Designing a minibinder against a cupin domain

The binder covers a surface of strands and loops on a cupin type-2 domain-containing protein from Actinomycetes. On this surface, a cluster of phenylalanines lies near several acidic side chains and a threonine-rich loop. All structures and binding effects described here are computed estimates that no experiment has tested.

Target sequence: MAGHDPLTLASTLAPFDFQTLAPFNDSAFCFFYGDKLPASDWELHPDTDELLLILRGKVTVEILTDTDSHRIPLTAGQFVIVPKGHWHRHLDVDHVVELFYTPGTTIESTAEDPRTA

Starting binder, 83 residues: MKERLERVLRAVERVVERAERGELSDDERNALAKEALERLPKSDDPVISKFWAHARPYAREPFGTLEELEDVHASLAKLVARQ

Backbone model:
């Protein structure tokens, strides 16, 4: 067993890299390294909350409620919990190293507003 | 899952190879890459689903450079190898 260092790992990688770091309960801690990325597709996890922790760079996480959009800018050291049942996406990704824990089922959408699809 | 990912990987790889040989305009490269990436299968694997969410948008916002497509291809190859 060893400690994990996703920042050192990312320094050895080309951008656009997605990896499992370690198993954790019924899922895993994972990371990705992105340079400048377009807005992601929408995701929703019906049964589980999701952790998004920013280790380097910046991103805005957009989380929808039934009626509103909440855009949460994050930089290194900050995290957000995406509550189950809420559509969310990444915006304004800029040189990000992100640890993510996304257990369970993922539903995705390419729609402009996934709540109407 | 692995077989479906492999089919997408080969399709993306063919686009990269043709673009590297100078056989495709930027628009042609991006249209072919879009068609390939739209076939990525749904998955509950968190790494695959996150890759999916960030790769498919390139179909709507075209790759600005061949290098960006090459990065996506290399990442997909790593995902397939881990299956």
């Amino acid at each position: 067993m060893a400690g994990h260092d996703p920042l050192t790992l990312a320094s050895t990688l080309a951008p656009f890299d997605f990896q499992t770091l370690a198993p954790f309960n019924d899922s895993a801690f994972c990371f990705f390294y992105g340079d400048k990325l377009p807005a992601s597709d929408w995701e929703l996890h019906p049964d589980t909350d999701e952790l998004l922790l920013i280790l380097r760079g910046k991103v805005t996480v957009e989380i929808l409620t039934d009626t509103d959009s909440h855009r949460i800018p994050l930089t290194a050291g900050q995290f957000v919990i995406v509550p189950k049942g809420h559509w969310h996406r990444h915006l304004d990704v800029d040189h990000v190293v992100e640890l993510f824990y996304t257990p369970g089922t993922t539903i995705e959408s390419t729609a402009e507003d996934p709540r109407t699809a | 899952m692995k077989e479906r990912l492999e089919r997408v990987l080969r399709a993306v790889e063919r686009v990269v190879e043709r673009a590297e040989r100078g056989e495709l305009s930027d628009d042609e490269r991006n249209a072919l890459a879009k068609e390939a990436l739209e076939r990525l299968p749904k998955s509950d694997d968190p790494v695959i689903s996150k890759f999916w969410a960030h790769a498919r948008p390139y179909a709507r916002e075209p790759f600005g450079t061949l290098e960006e497509l090459e990065d996506v291809h290399a990442s997909l190859a790593k995902l397939v190898a881990r299956q």

The binder meets the target mainly through helix 3, with further contacts from helix 4 and the loop before helix 3. Each mutant is made from the best design so far and compared with it, and its replacements carry forward only if it ranks higher.

In helix 3, binder R60 forms a salt bridge with target D41, and binder E61 rests against target P38. What do R60Y and E61R do together?

Prediction: The ranking stays about the same. Y60 finds no steady contact and R61 only grazes target P38, which suggests that the salt bridge is dispensable in this setting.

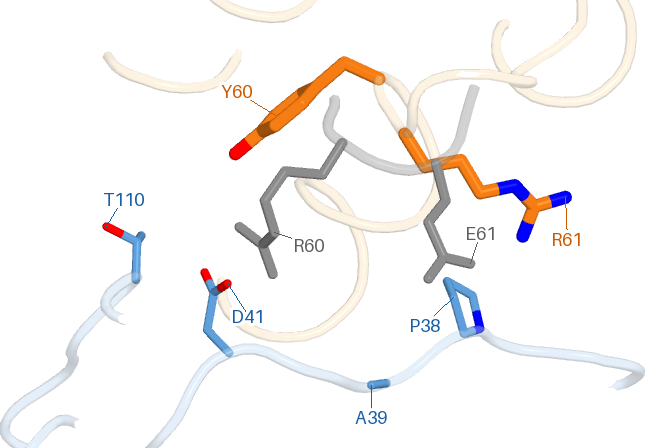
E61R and R60Y near target P38, A39, D41 and T110, with old side chains gray, new ones orange and target residues blue. Each close-up shows one of several predicted models, with close polar atoms joined by dashes; the text counts only contacts that most of the models share.

Also in helix 3, binder P46 touches target C30 and T102, while binder K50 lies against target F18 and F100 and pairs with target E43 and E50. How does a mutant with P46M and K50W fare?

Prediction: It ranks lower. Both new side chains reach more target residues, and W50 hydrogen-bonds to target T102, but both salt bridges vanish, as do binder D44's contacts. Extra nonpolar contact may be a poor exchange for a charge that complements two glutamates.

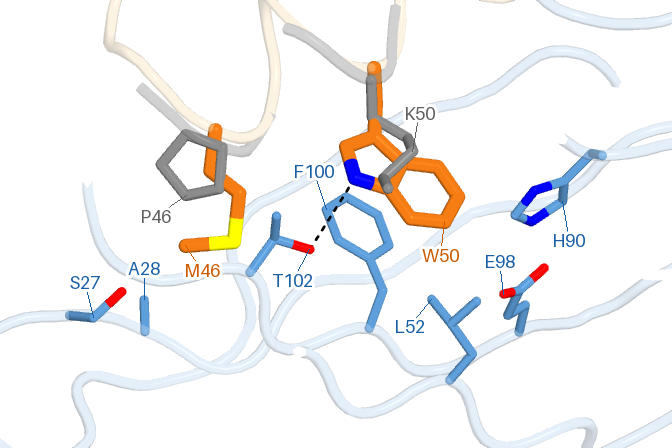
K50W and P46M with target L52, H90, E98, F100 and T102.

Binder A53, in helix 3, touches target E43 and makes a backbone-to-backbone hydrogen bond with target D41. Binder V72, in helix 4, touches target F16. What happens with A53P and V72I, joined by K50V at the lysine that pairs with the glutamates?

Prediction: Predicted affinity decreases sharply, and the binder cannot be placed reliably. Valine removes the charge and proline can distort a helix, so either could contribute.

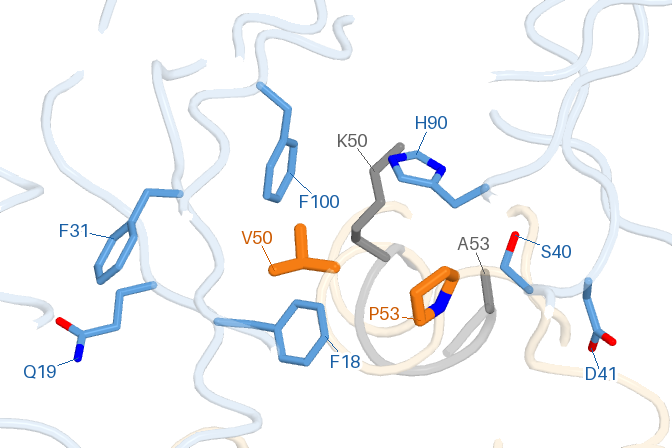
K50V and A53P, overlaid on the earlier pose, near target F18, D41, H90 and F100.

Binder loop residue D44 touches target T105 and hydrogen-bonds to the backbone of target T106. In helix 4, binder K78 pairs with target D17. What follows from D44K and K78R?

Prediction: Predicted affinity hardly moves. R78 keeps the salt bridge, while K44 loses hold of the target and binder P46 and S49 shed contacts too. These loop-side contacts appear to be expendable here.

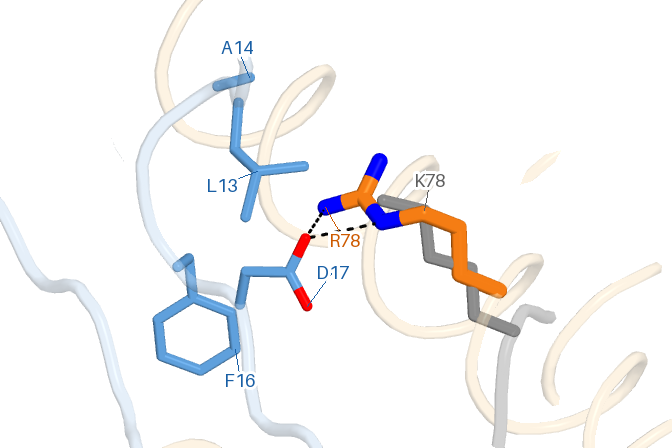
K78R beside target F16 and D17.

Binder W52, in helix 3, lies against target E108 and hydrogen-bonds to it. Binder S75, in helix 4, touches target F16 and hydrogen-bonds to its backbone. What is the effect of W52R with S75A?

Prediction: The pair is predicted to boost binding and is carried forward. R52 forms a salt bridge with target E108, and A75 stays against target F16 without the hydrogen bond. Charge pairing and alanine's preference for helices are both plausible benefits, but this mutant cannot separate them.

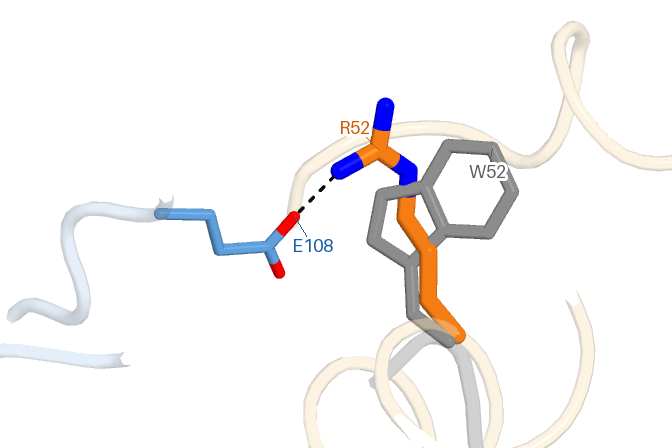
W52R beside target E108.

Binder D44 contacts the target's loop from G104 to T106, and binder A53 and R60 both engage target D41. How do D44E, A53F and R60E change things?

Prediction: The predicted effect is strongly negative. F53 spreads across target S40 through E43 and H90, while neither new glutamate holds a steady contact. The ring may crowd a close backbone approach, and E60 may repel target D41.

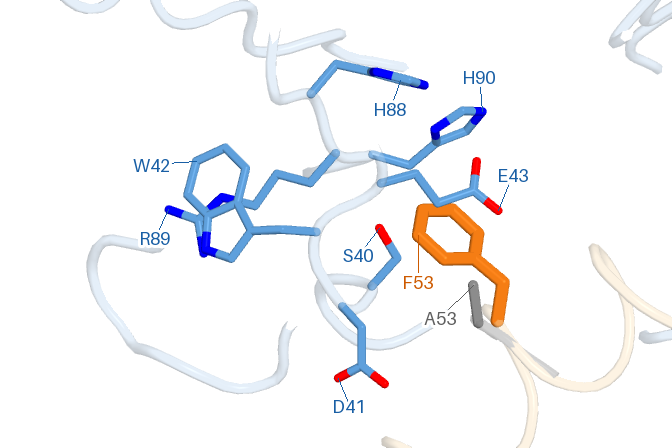
A53F among target S40, D41, W42, E43 and H90.

Binder F63, in a loop, leans on target P38. What does F63V do?

Prediction: The predicted effect is neutral. V63 has no lasting contact with the target, so the ring probably contributes little.

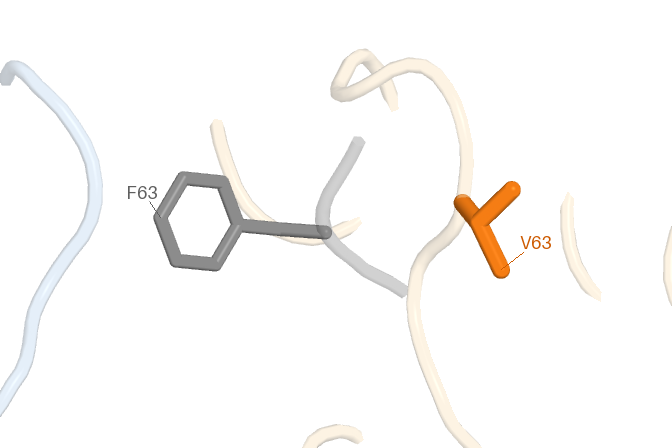
F63V, with the old binder overlaid on the new pose and no target residue near enough to draw.

Binder V72 sits against target F16. What comes of lengthening it with V72M?

Prediction: The mutant ranks about level. M72 still touches target F16, and binder D71 gains contact with target P15. Either nonpolar side chain seems to serve beside this ring.

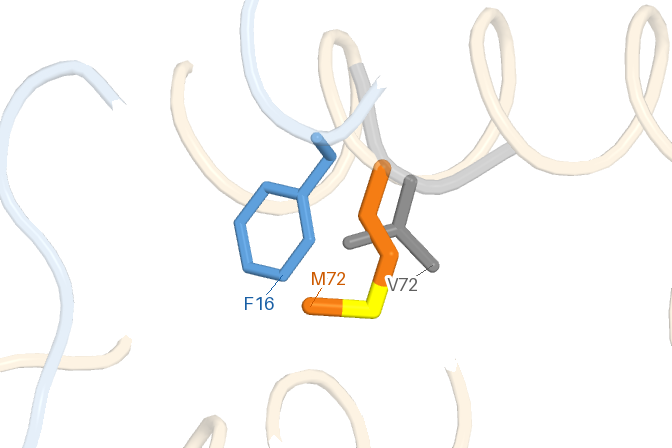
V72M beside target F16.

Binder R52 pairs with target E108, and binder D71, in helix 4, just brushes target F16. Where do R52F and D71E leave the design?

Prediction: Predicted affinity is essentially unchanged. F52 only skims target D41 and E108, and E71 remains marginal. The salt bridge is gone, which cautions against crediting it alone for the earlier gain.

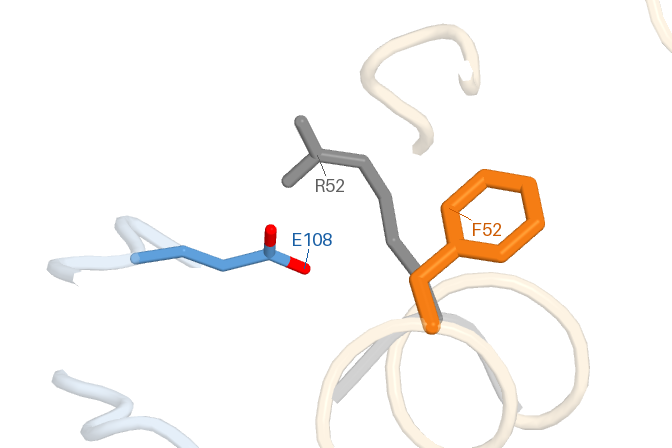
R52F beside target E108.

Binder R52, A53 and K78 engage target E108, D41 and D17, respectively. What results from R52H, A53V and K78E?

Prediction: This mutant ranks far lower. The binder shifts, and none of the new residues keeps a steady contact. E78 may repel target D17, and branched valine may fit poorly at position 53, though the blame cannot be assigned.

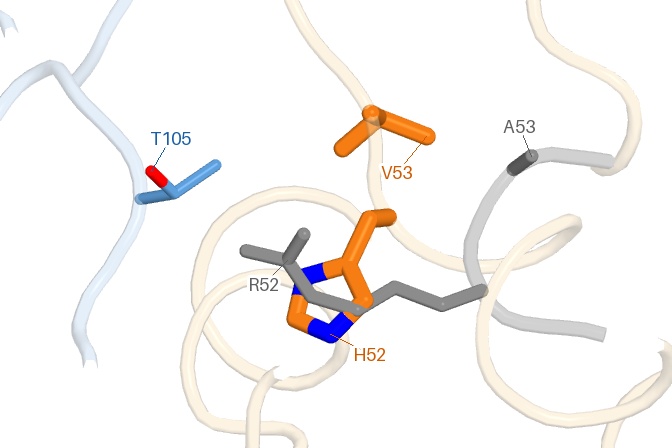
A53V and R52H, with the old binder overlaid on the new pose and target T105 shown.

Along helix 3, binder R56 pairs with target D41 and E108, binder Y58 touches target F16, L37 and P38, and binder R60 pairs with target D41. What about R56H, Y58F and R60M?

Prediction: The combination is predicted to diminish binding greatly, and no dependable bound arrangement emerges. Removing both arginines may leave target D41 without a partner, although the lost tyrosine hydroxyl could also matter.

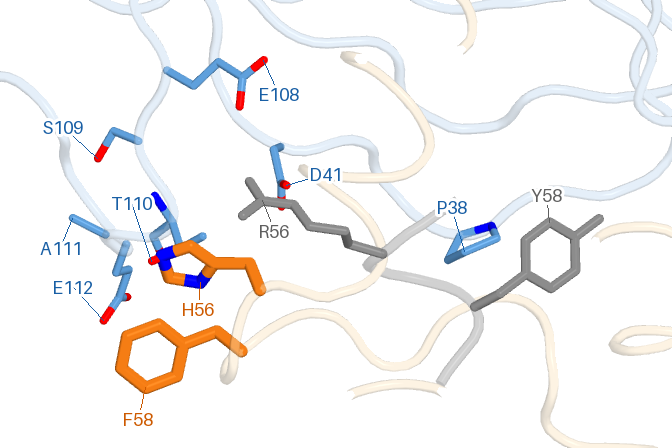
Y58F and R56H, overlaid on the earlier pose, near target P38, D41, E108 and T110.

Binder S49, in helix 3, touches target T106. Binder loop residue T65 has no stable target contact, and binder D71 lightly meets target F16. How do S49A, T65N and D71N perform?

Prediction: Predicted affinity increases, and all three are kept. A49 still touches target T106, N65 stays out of contact, N71 grazes target A14 through F16, and binder P57 regains target A39. These small changes do not clearly explain the gain, though alanine may steady the helix.

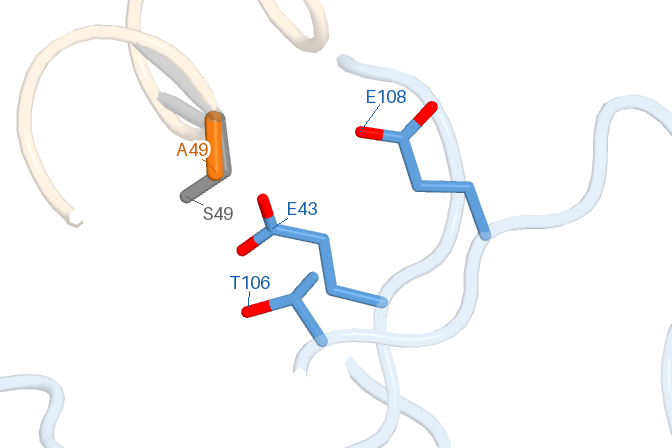
S49A near target E43, T106 and E108.

Binder N71 now skirts target A14, P15 and F16. What does N71R bring?

Prediction: The ranking shows no real change. R71 settles against target F16, but closer contact at this edge seems to add little.

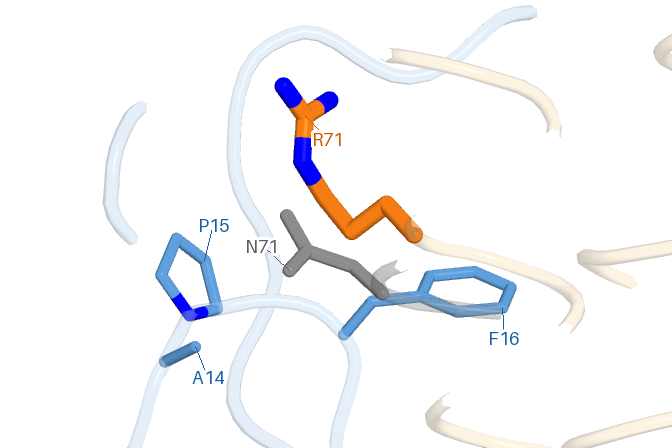
N71R near target A14, P15 and F16.

Binder F51, in helix 3, nestles against target F16 and F18. How does the larger ring of F51W fare?

Prediction: The predicted effect is negative. W51 touches the same two rings, while binder H54 loses target F32 and gains target L37. The added bulk may disturb the fit within the aromatic cluster.

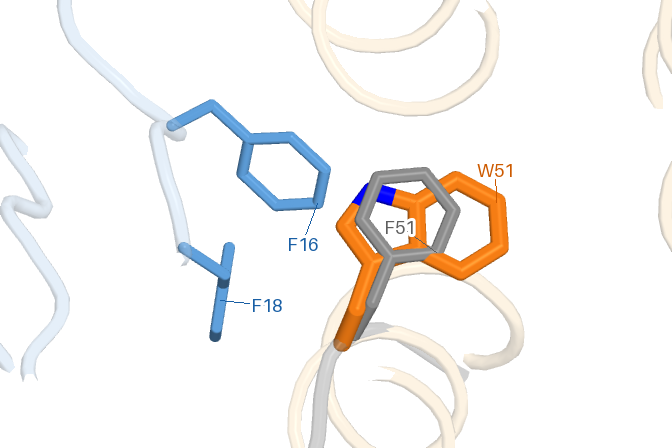
F51W beside target F16 and F18.

Binder K50 pairs with target E43 and E50, binder R52 with target E108, and binder R60 with target D41. What happens under K50Q, R52E and R60M?

Prediction: Predicted affinity decreases steeply. None of the new residues maintains contact, and binder P57 and E61 lose target P38. Removing three positive charges and adding a negative one probably clashes with this acidic surface.

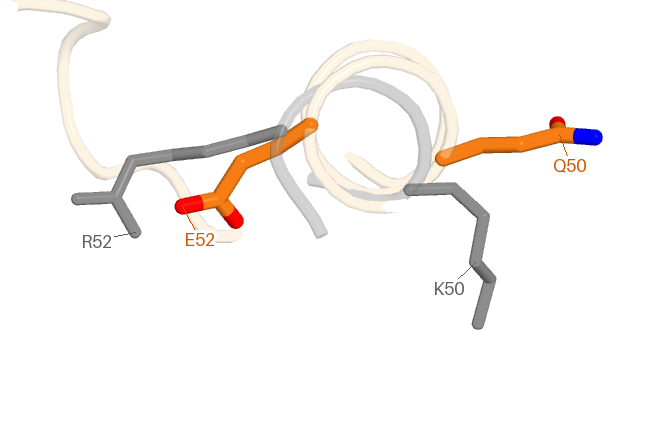
K50Q and R52E, with the old binder overlaid on the new pose and no target residue near enough to draw.

Binder V47, in helix 3, touches target F18, Q19, T20 and C30. What is the result of V47A?

Prediction: It ranks higher and is retained. A47 touches only target Q19, and binder R82 loses its hydrogen bond to the backbone of target F18. The contacts do not account for the gain, but alanine may relieve crowding or favor the helix.

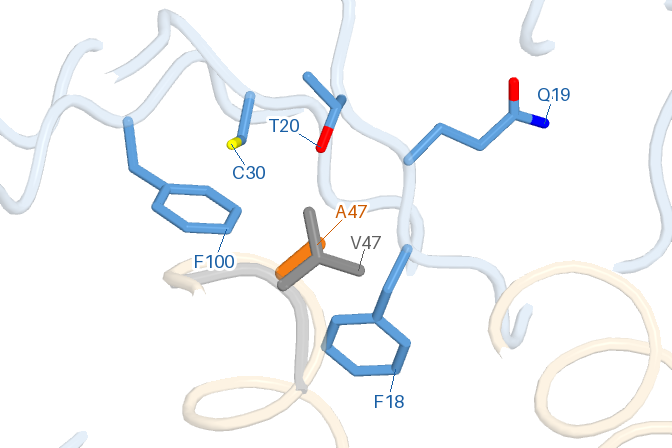
V47A near target F18, Q19, T20, C30 and F100.

The best design overall carries V47A, S49A, W52R, T65N, D71N and S75A. It ranks far higher than the start, and its interface is modeled with confidence.

Final binder: MKERLERVLRAVERVVERAERGELSDDERNALAKEALERLPKSDDPAIAKFRAHARPYAREPFGNLEELENVHAALAKLVARQ

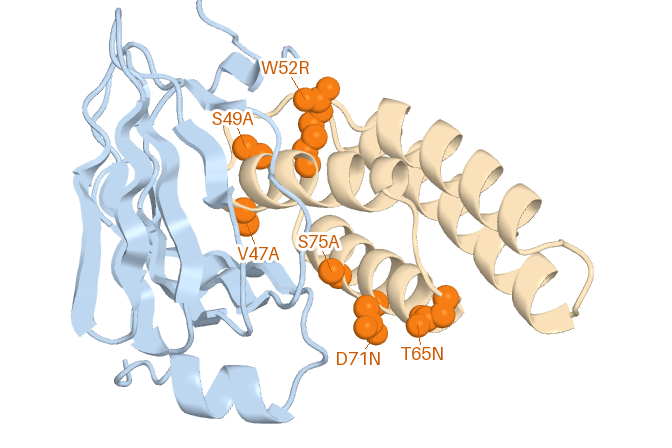
The final complex, with the target pale blue, the binder pale orange and the changed side chains as orange spheres.

The predictions favor a binder that covers target F16 and F18 with closely fitting rings. Binder F51, H54 and Y58 occupy this region, with phenylalanine preferred to tryptophan at 51 and either valine or methionine accepted at 72. They also favor positive charge toward the target's acids: binder K50 at target E43 and E50, arginines near target D41 and E108, and lysine or arginine at binder position 78 facing target D17.

Small side chains appear to suit the close approaches. Alanine is favored at binder position 47 and accompanies gains at 49 and 75, while binder A53 preserves the backbone hydrogen bond to target D41. Binder positions 63 and 71 seem more forgiving. Every mutant that replaces binder K50 or A53 ranks lower, although each includes other replacements. The predictions therefore argue against changing those two, removing several positive charges at once, or adding bulk merely to touch more of the target.